Mutational variants of a nanobody designed against TusD

The target was the sulfurtransferase complex subunit TusD from Methylicorpusculum.

Target sequence: MKFTLQINSSPTAGQNGYYAYRFVCELIAAGHQVIRIFFYKEGIYHGYRYSTPPDDELNFSRLWSALSKEHAIDLVICVSAAQRRGLLHPDEAQRQGKLDNDLTEGFRISGLGQMIEASLLADRLIVFP

Starting nanobody, numbered sequentially along the chain: EVQLVESGGGLVQPGGSLRLSCTASGMISKYFIMGWYRQAPGNQRELAATIDDKGIIRYADSVKGRFTISRDKNTVYLQMNSLKPEDTAVYYCHLEDFRNRDYPENYWGQGTQVTVSS

Computed backbone of the complex, before any changes:
């Protein structure tokens, strides 16, 4: 079965980031396919390269990156949410074209059309508030 | 390196009970998810029951109320009651260990056969 996820809360906001990550791990362990994870609202911080949690806490930015690499999961950061939160200022488009950005490896920036496309291709859409 | 040792499978009649166990050798990590997935011939593998380091349990709807997962240190148990022919499958122990908090390490047992038939 093919899944698309939307994650709206930050990795540090309660347990929602953990529950989303565990759900994806359990889907993969059951042999399902996760096509795309769309990070919206505060969820965009899951892709922040400079996230440095304490040594005894999970690093979700790197955990998502590792899952994406191993299982070909498309990790998409909403461009409008990133701009609205100051992570991608309009002038930053020039800087992003230089191959460096503030995203952990495996994350890419795109618009809402990518979520609509993924919803049409997937069998299930799961939203984590 | 972690190895998973499974036991407890077998043949039972409908309504019977079995208890599976799975012991992880040489590890205890602060963060992990452990439990069982099952696969019947011709079907996709499915979650049966999992438990995490916080004691939070997930059951498949098809087994809820009949199966009970529990953990004692490095060993996870699956008590299977009121068994039905539909429960016939190979049950695989699975461990996802986050010893390296940046990526998961996945371990699978070899599987144990559970057969429910009259």
């Amino acid at each position: 079965m093919k899944f698309t996820l939307q994650i709206n809360s930050s990795p540090t906001a309660g347990q929602n980031g953990y529950y989303a990550y565990r759900f994806v791990c359990e889907l993969i362990a059951a042999g399902h396919q996760v096509i795309r994870i769309f990070f919206y609202k505060e969820g965009i911080y899951h892709g922040y390269r400079y996230s440095t949690p304490p040594d005894d806490e999970l690093n979700f930015s790197r955990l998502w990156s590792a899952l994406s690499k191993e299982h070909a999961i498309d990790l998409v950061i909403c461009v409008s949410a990133a701009q609205r939160r100051g992570l991608l200022h309009p002038d930053e488009a020039q800087r992003q074209g230089k191959l460096d950005n503030d995203l952990t490896e495996g994350f890419r920036i795109s618009g809402l059309g990518q979520m609509i496309e993924a919803s049409l291709l997937a069998d299930r859409l799961i939203v984590f508030p | 390196e972690v190895q998973l040792v499974e036991s407890g499978g077998g043949l039972v009649q409908p309504g019977g009970s079995l208890r599976l166990s799975c012991t992880a050798s040489g590890m205890i990590s602060k963060y992990f998810i452990m439990g069982w997935y099952r696969q019947a011939p011709g079907n996709q593998r499915e979650l049966a029951a999992t438990i995490d380091d916080k004691g939070i349990i997930r059951y498949a709807d098809s087994v809820k109320g009949r199966f009970t997962i529990s953990r004692d240190k490095n060993t996870v148990y699956l008590q299977m009651n009121s068994l039905k022919p539909e429960d016939t499958a190979v049950y695989y122990c699975h461990l996802e260990d986050f010893r390296n908090r940046d990526y998961p390490e996945n371990y699978w047992g070899q599987g144990t056969q559970v057969t429910v038939s009259s």

All structures and binding outcomes described here were computed rather than measured.

(1) K54→R + I56→L was predicted to weaken binding relative to the starting design. In CDR2, K54 had only grazed target Q15 and Y18, whereas arginine hydrogen-bonded to the first and packed against the second. L56 kept the backbone hydrogen bond to target R22 and added contact with target Y19, but binder R58 stopped packing against R22. These mostly added contacts did not readily explain the decline.

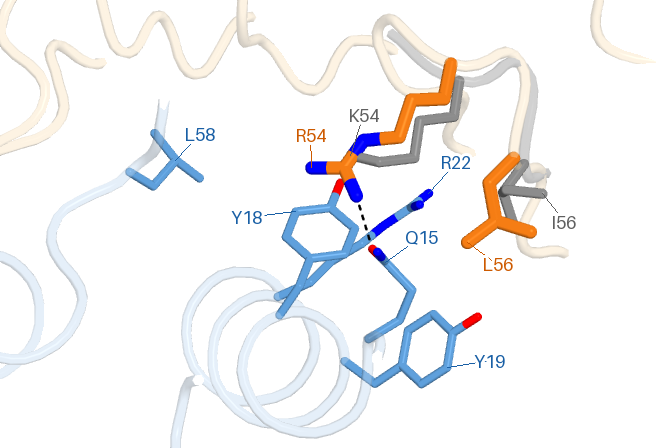
K54→R + I56→L near target Q15, Y18, Y19 and R22, with old side chains in gray, new ones in orange and target residues in blue. These views use one predicted model apiece and draw its polar contacts as dashes; the text follows the consensus of the predictions, so the two can differ.

(2) D52→T + I56→F was expected to be a much weaker binder than the starting design. The variant could not be placed reliably on the target. In CDR2, D52 had formed a salt bridge with target R22 and a hydrogen bond with target Y18. Losing that charge, or crowding R22 with a phenyl ring at binder position 56, may have been responsible.

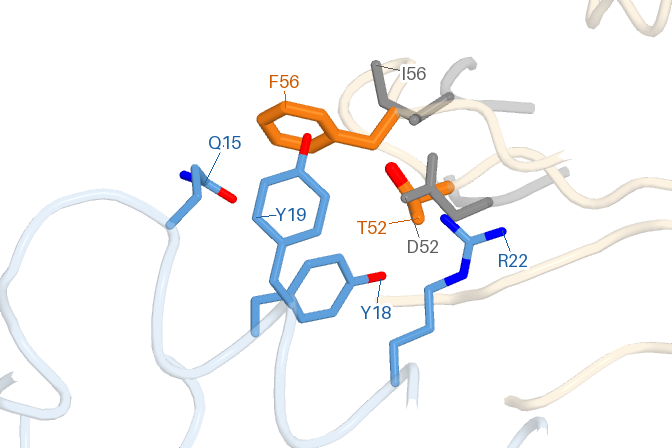
D52→T + I56→F beside target Y18, Y19 and R22.

(3) D52→Y + P104→E left predicted binding about unchanged and was not kept. The nanobody, however, adopted a different pose. Position 52 left target Y18 and R22, and its tyrosine lay against target L88 and hydrogen-bonded to the H89 backbone. In CDR3, where proline had skimmed target Y21, L63 and A66, E104 hydrogen-bonded to target G111, G113 and Q114. The tie therefore did not show that the original interface tolerated either mutation.

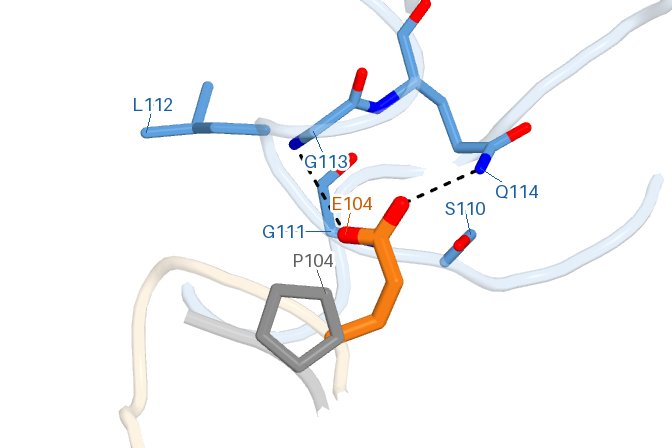
P104→E near target G111, G113 and Q114, with the old binder laid onto the new pose.

(4) Y31→H + H94→I + D102→V greatly underperformed the starting design in silico. No dependable pose emerged. In CDR1, Y31 had rested on target loop residues D56, E57 and L58 and hydrogen-bonded to the D56 backbone, which the shorter histidine might not reach. In CDR3, D102 had contacted target R62 and L63, while H94 only brushed target A29. The three effects could not be separated.

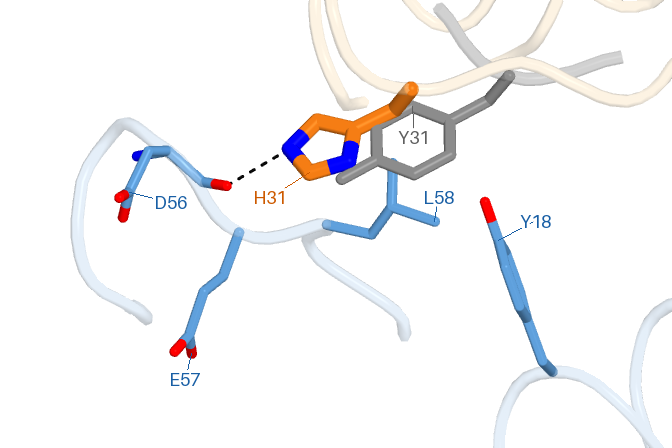
Y31→H beside target D56, E57 and L58.

(5) K54→R + N100→S + P104→S was predicted to strengthen binding and became the best design so far. R54 again hydrogen-bonded to target Q15 and packed against Y18, roles suited to its flat, hydrogen-donating guanidinium group. The CDR3 serines made only marginal contact, S100 with target L58 and S104 with target Y21 and L63. Binder R101 moved a hydrogen bond from the backbone of target D55 to that of P53, and binder K30 lost its salt bridge to target D56. Because K54→R also occurred in variant 1, the accompanying mutations evidently mattered, although none was isolated.

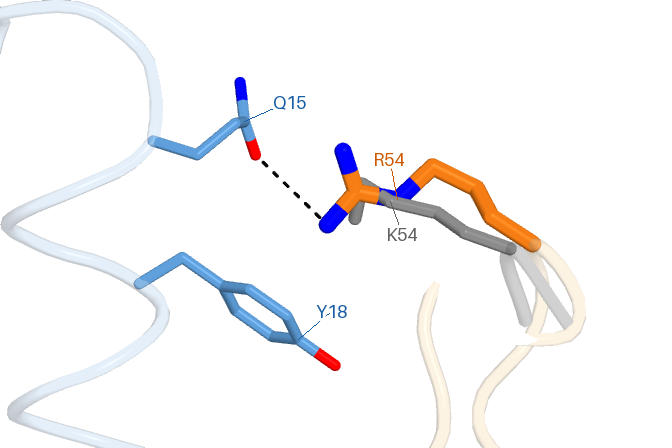
K54→R with target Q15 and Y18.

(6) D52→S + R54→L + R58→M was far inferior by the score to the best design so far. Its placement was uncertain. The mutations removed three CDR2 charges: D52 had paired with target R22, R58 had paired with target E26, and R54 had hydrogen-bonded to target Q15. Neutral replacements were probably a poor match for this polar, charged surface.

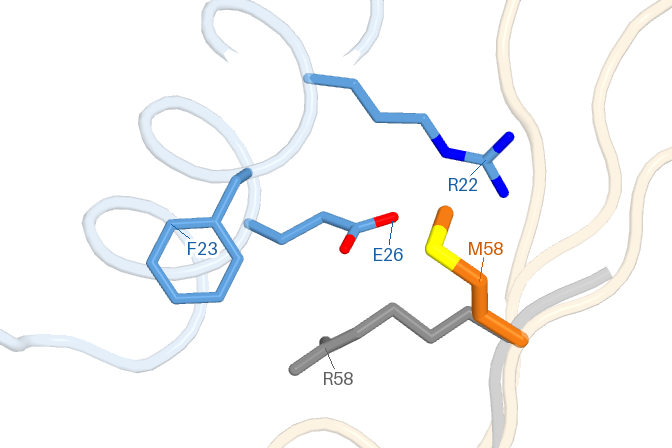
R58→M near target R22, F23 and E26, with the variant laid onto the earlier design's pose.

(7) I51→L + D52→E + R101→K was expected to hurt binding severely. Although each mutation was conservative, no reliable complex was obtained. Binder I51 had scarcely met the target, but R101 in CDR3 had hydrogen-bonded to the target P53 backbone, paired with D55 and lain against L58. Lysine offers fewer hydrogen-bonding directions, and glutamate at position 52 extends the acid by one carbon, so geometry may have mattered as well as charge.

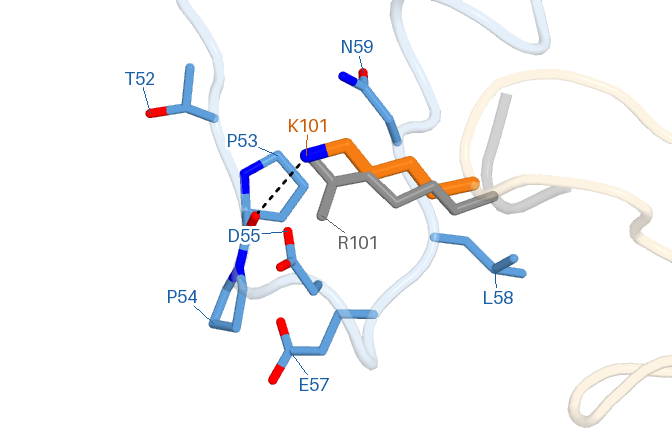
R101→K beside target P53, D55, L58 and N59.

(8) I33→A + R54→N + E96→R was predicted to weaken binding sharply. The new contacts could not be assigned with confidence. Previously, I33 in CDR1 had packed against target R22, R54 against target Y18, and E96 in CDR3 against target C25. Shortening the first two plausibly removed packing, while arginine at position 96 may have brought unwelcome bulk and positive charge to the helix bearing R22.

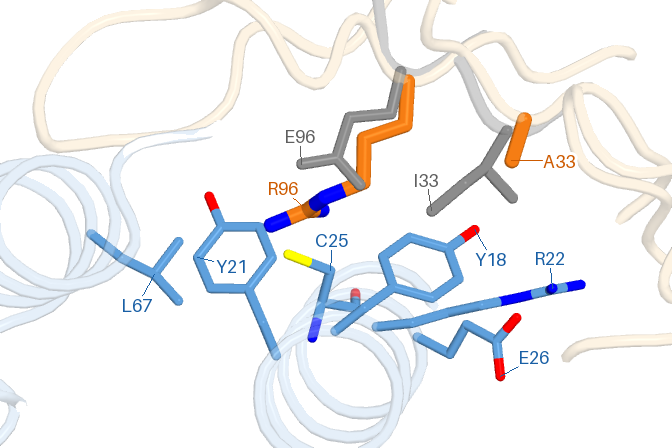
I33→A + E96→R near target Y21, R22 and C25, with the variant laid onto the earlier design's pose.

(9) R101→Y + Y103→M underperformed the best design so far by a wide margin in silico. This CDR3 variant had no well-defined pose. Y103 had made only glancing contact with target L63 and A66, so the likelier cause lay at binder position 101, where tyrosine could not reproduce the salt bridge to target D55.

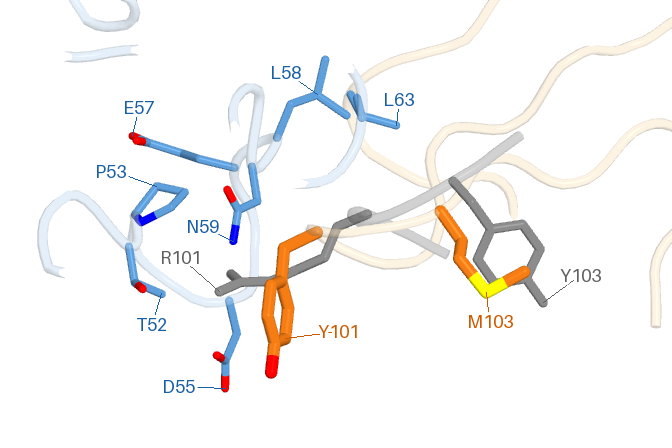
R101→Y + Y103→M near target P53, D55, L58 and L63.

(10) I56→M + F98→D was expected to be a far weaker binder. Modelling gave no trustworthy arrangement of the two proteins. In CDR3, F98 had nestled against target Y21, L58 and L63, a hydrophobic patch where burying a small, charged aspartate would be costly. This seemed the more probable cause, since binder I56 had bonded to target R22 through its backbone, which methionine retains.

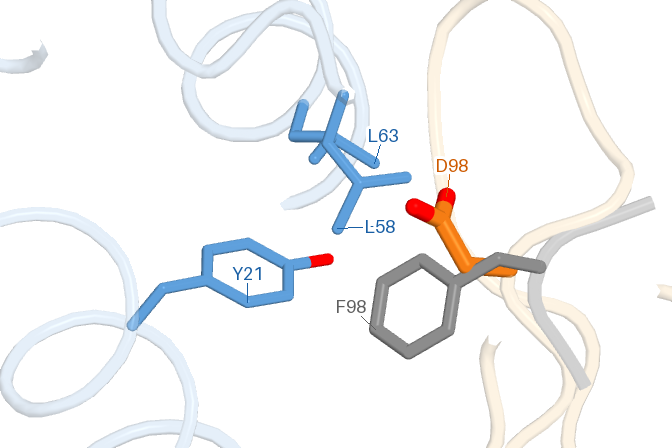
F98→D among target Y21, L58 and L63, with the variant laid onto the earlier design's pose.

(11) For R58→L + D102→G, a large loss of binding was predicted. The pose was unresolved. Leucine could not replace the salt bridge between binder R58 and target E26. Glycine removed the side chain of a residue that had packed against target R62, and may also have loosened CDR3. Either mutation could have contributed.

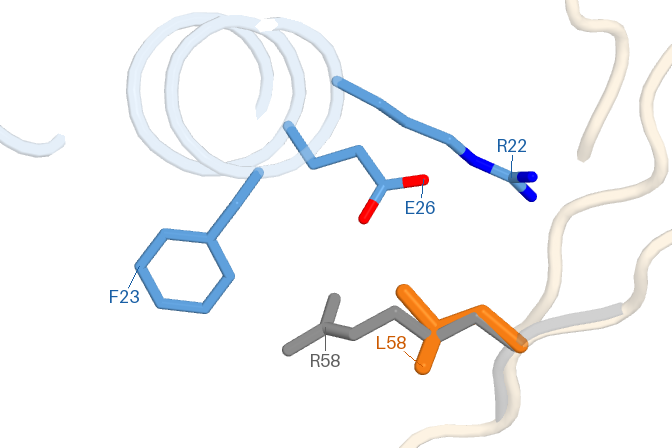
R58→L near target R22, F23 and E26, with the variant laid onto the earlier design's pose.

(12) R58→K + D102→E was about level with the best design so far by the score and was not adopted. K58 preserved the packing and salt bridge with target E26, despite lying near the like charge of target R22, and E102 still rested against target R62. Binder R101 exchanged its salt bridge with target D55 for a hydrogen bond to that residue's backbone. Compared with variant 11, this suggested that the two positions tolerated changes that conserved charge and approximate size.

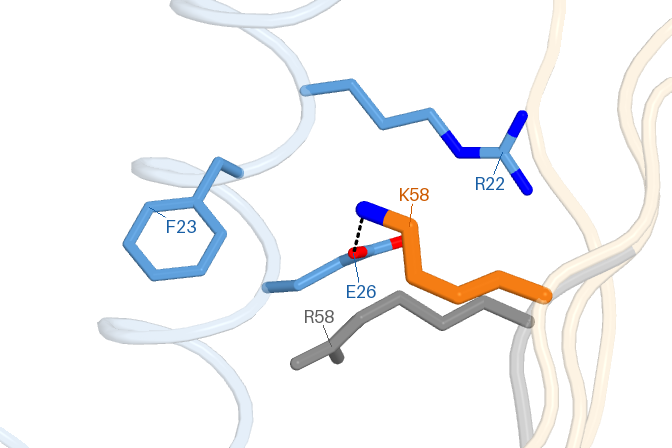
R58→K with target R22, F23 and E26.

(13) I57→R + E96→T + R101→F was expected to hurt binding greatly. F101 retained only the backbone-to-backbone hydrogen bond with target N59, giving up arginine's contacts with P53, D55 and L58. T96 no longer packed against target C25, and R57, at an already peripheral CDR2 position, found no lasting partner. As in variant 9, an aromatic ring appeared to be a poor substitute for arginine beside the acidic target loop.

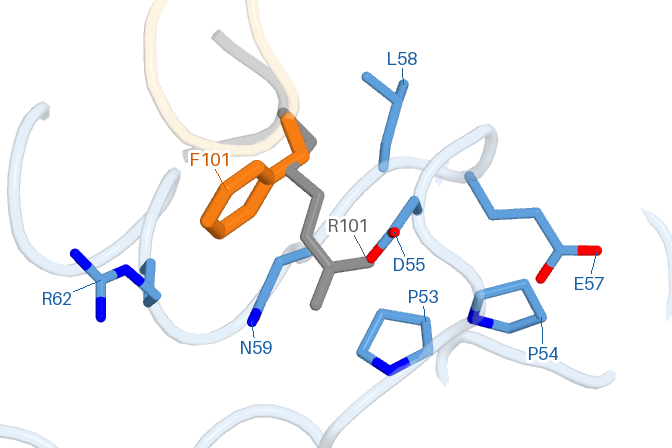
R101→F beside target P53, D55, L58 and N59.

(14) R58→E + S100→N + N106→H was inferior by the score. Reversing the charge at binder position 58 switched its salt bridge from target E26 to R22 but left it close to E26, where repulsion may have outweighed the new pairing. In CDR3, N100 made no persistent contact and H106 just reached target C25. Binder D102 gained a salt bridge with target R62, while binder R101 shifted a hydrogen bond from the target P53 backbone to that of D55.

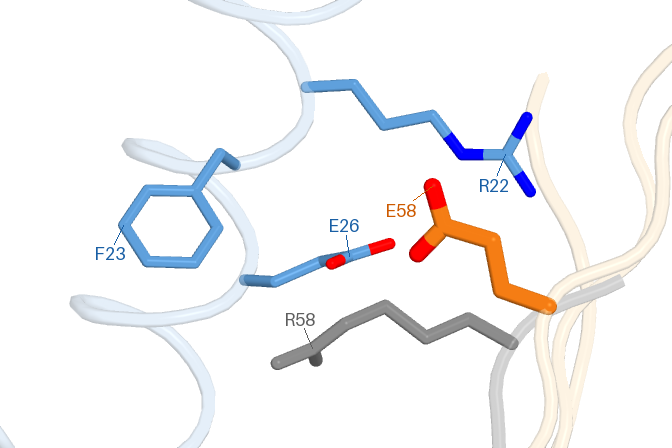
R58→E with target R22, F23 and E26.

(15) D52→S + R58→M was predicted to weaken binding drastically. No convincing pose was found. This variant repeated two mutations of variant 6 while keeping R54, so the pair alone sufficed for a large decline. The likely reason was the removal of both CDR2 salt bridges, to target R22 and E26, although their separate contributions remained unknown.

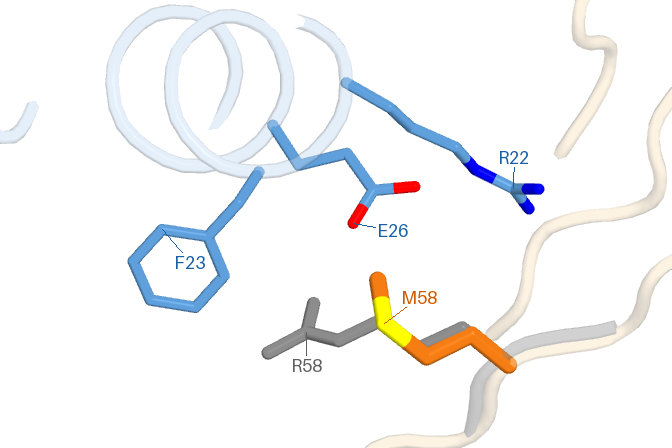
R58→M beside target R22, F23 and E26, with the variant laid onto the earlier design's pose.

(16) E96→L + R99→P outperformed the best design so far in silico, and both mutations were kept. L96 packed against target C25 as glutamate had, but a nonpolar side chain may have suited the cysteine better. Binder position 99 made no sustained contact before or after, although proline could have stiffened CDR3. Binder S104 also gained a hydrogen bond to target Y21. Neither mutation could be credited alone.

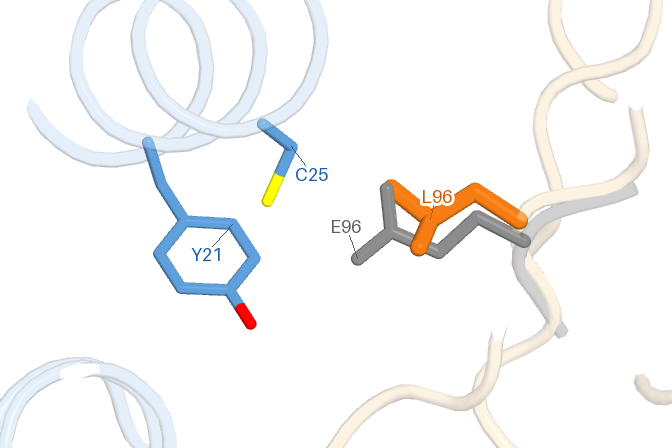
E96→L beside target Y21 and C25.

Variant 16 was the best design overall and was expected to be a much stronger binder than the starting nanobody. It carried K54→R + E96→L + R99→P + N100→S + P104→S, and its interface was modelled with confidence.

Final sequence: EVQLVESGGGLVQPGGSLRLSCTASGMISKYFIMGWYRQAPGNQRELAATIDDRGIIRYADSVKGRFTISRDKNTVYLQMNSLKPEDTAVYYCHLLDFPSRDYSENYWGQGTQVTVSS

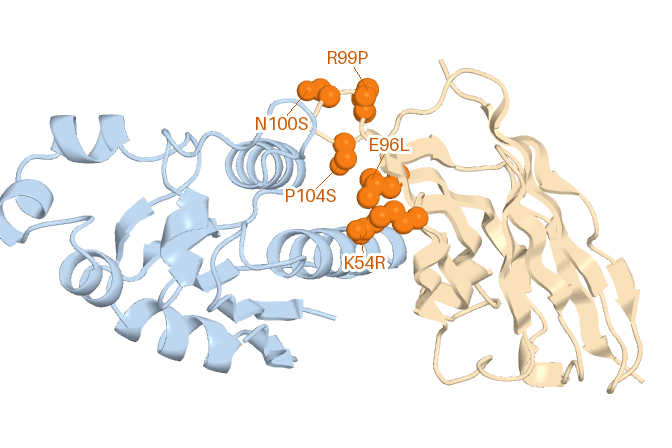
The final complex, with the target in pale blue, the binder in pale orange and side chains that differ from the start as orange spheres.

In this pose, the predictions favored a CDR2 that complemented the charged target helix: aspartate at binder position 52 for target R22, arginine or lysine at 58 for target E26, and, less certainly, arginine at 54 for target Q15 and Y18. In CDR3, they favored phenylalanine at 98 against target Y21, L58 and L63, and arginine at 101 along the target loop from P53 to N59. Leucine at 96 and serine at 104 were favored only in combination with other mutations. Binder Y31, I33 and T50 added further contacts, and framework residues Y37, Q44, R45, L47 and W108 met the target between E26 and H32.

The predictions disfavored variants that neutralized the CDR2 salt bridges, reversed the charge at position 58, placed a charge on the hydrophobic patch or replaced R101, even with lysine. Because every variant combined mutations, these preferences for individual positions remained inferences.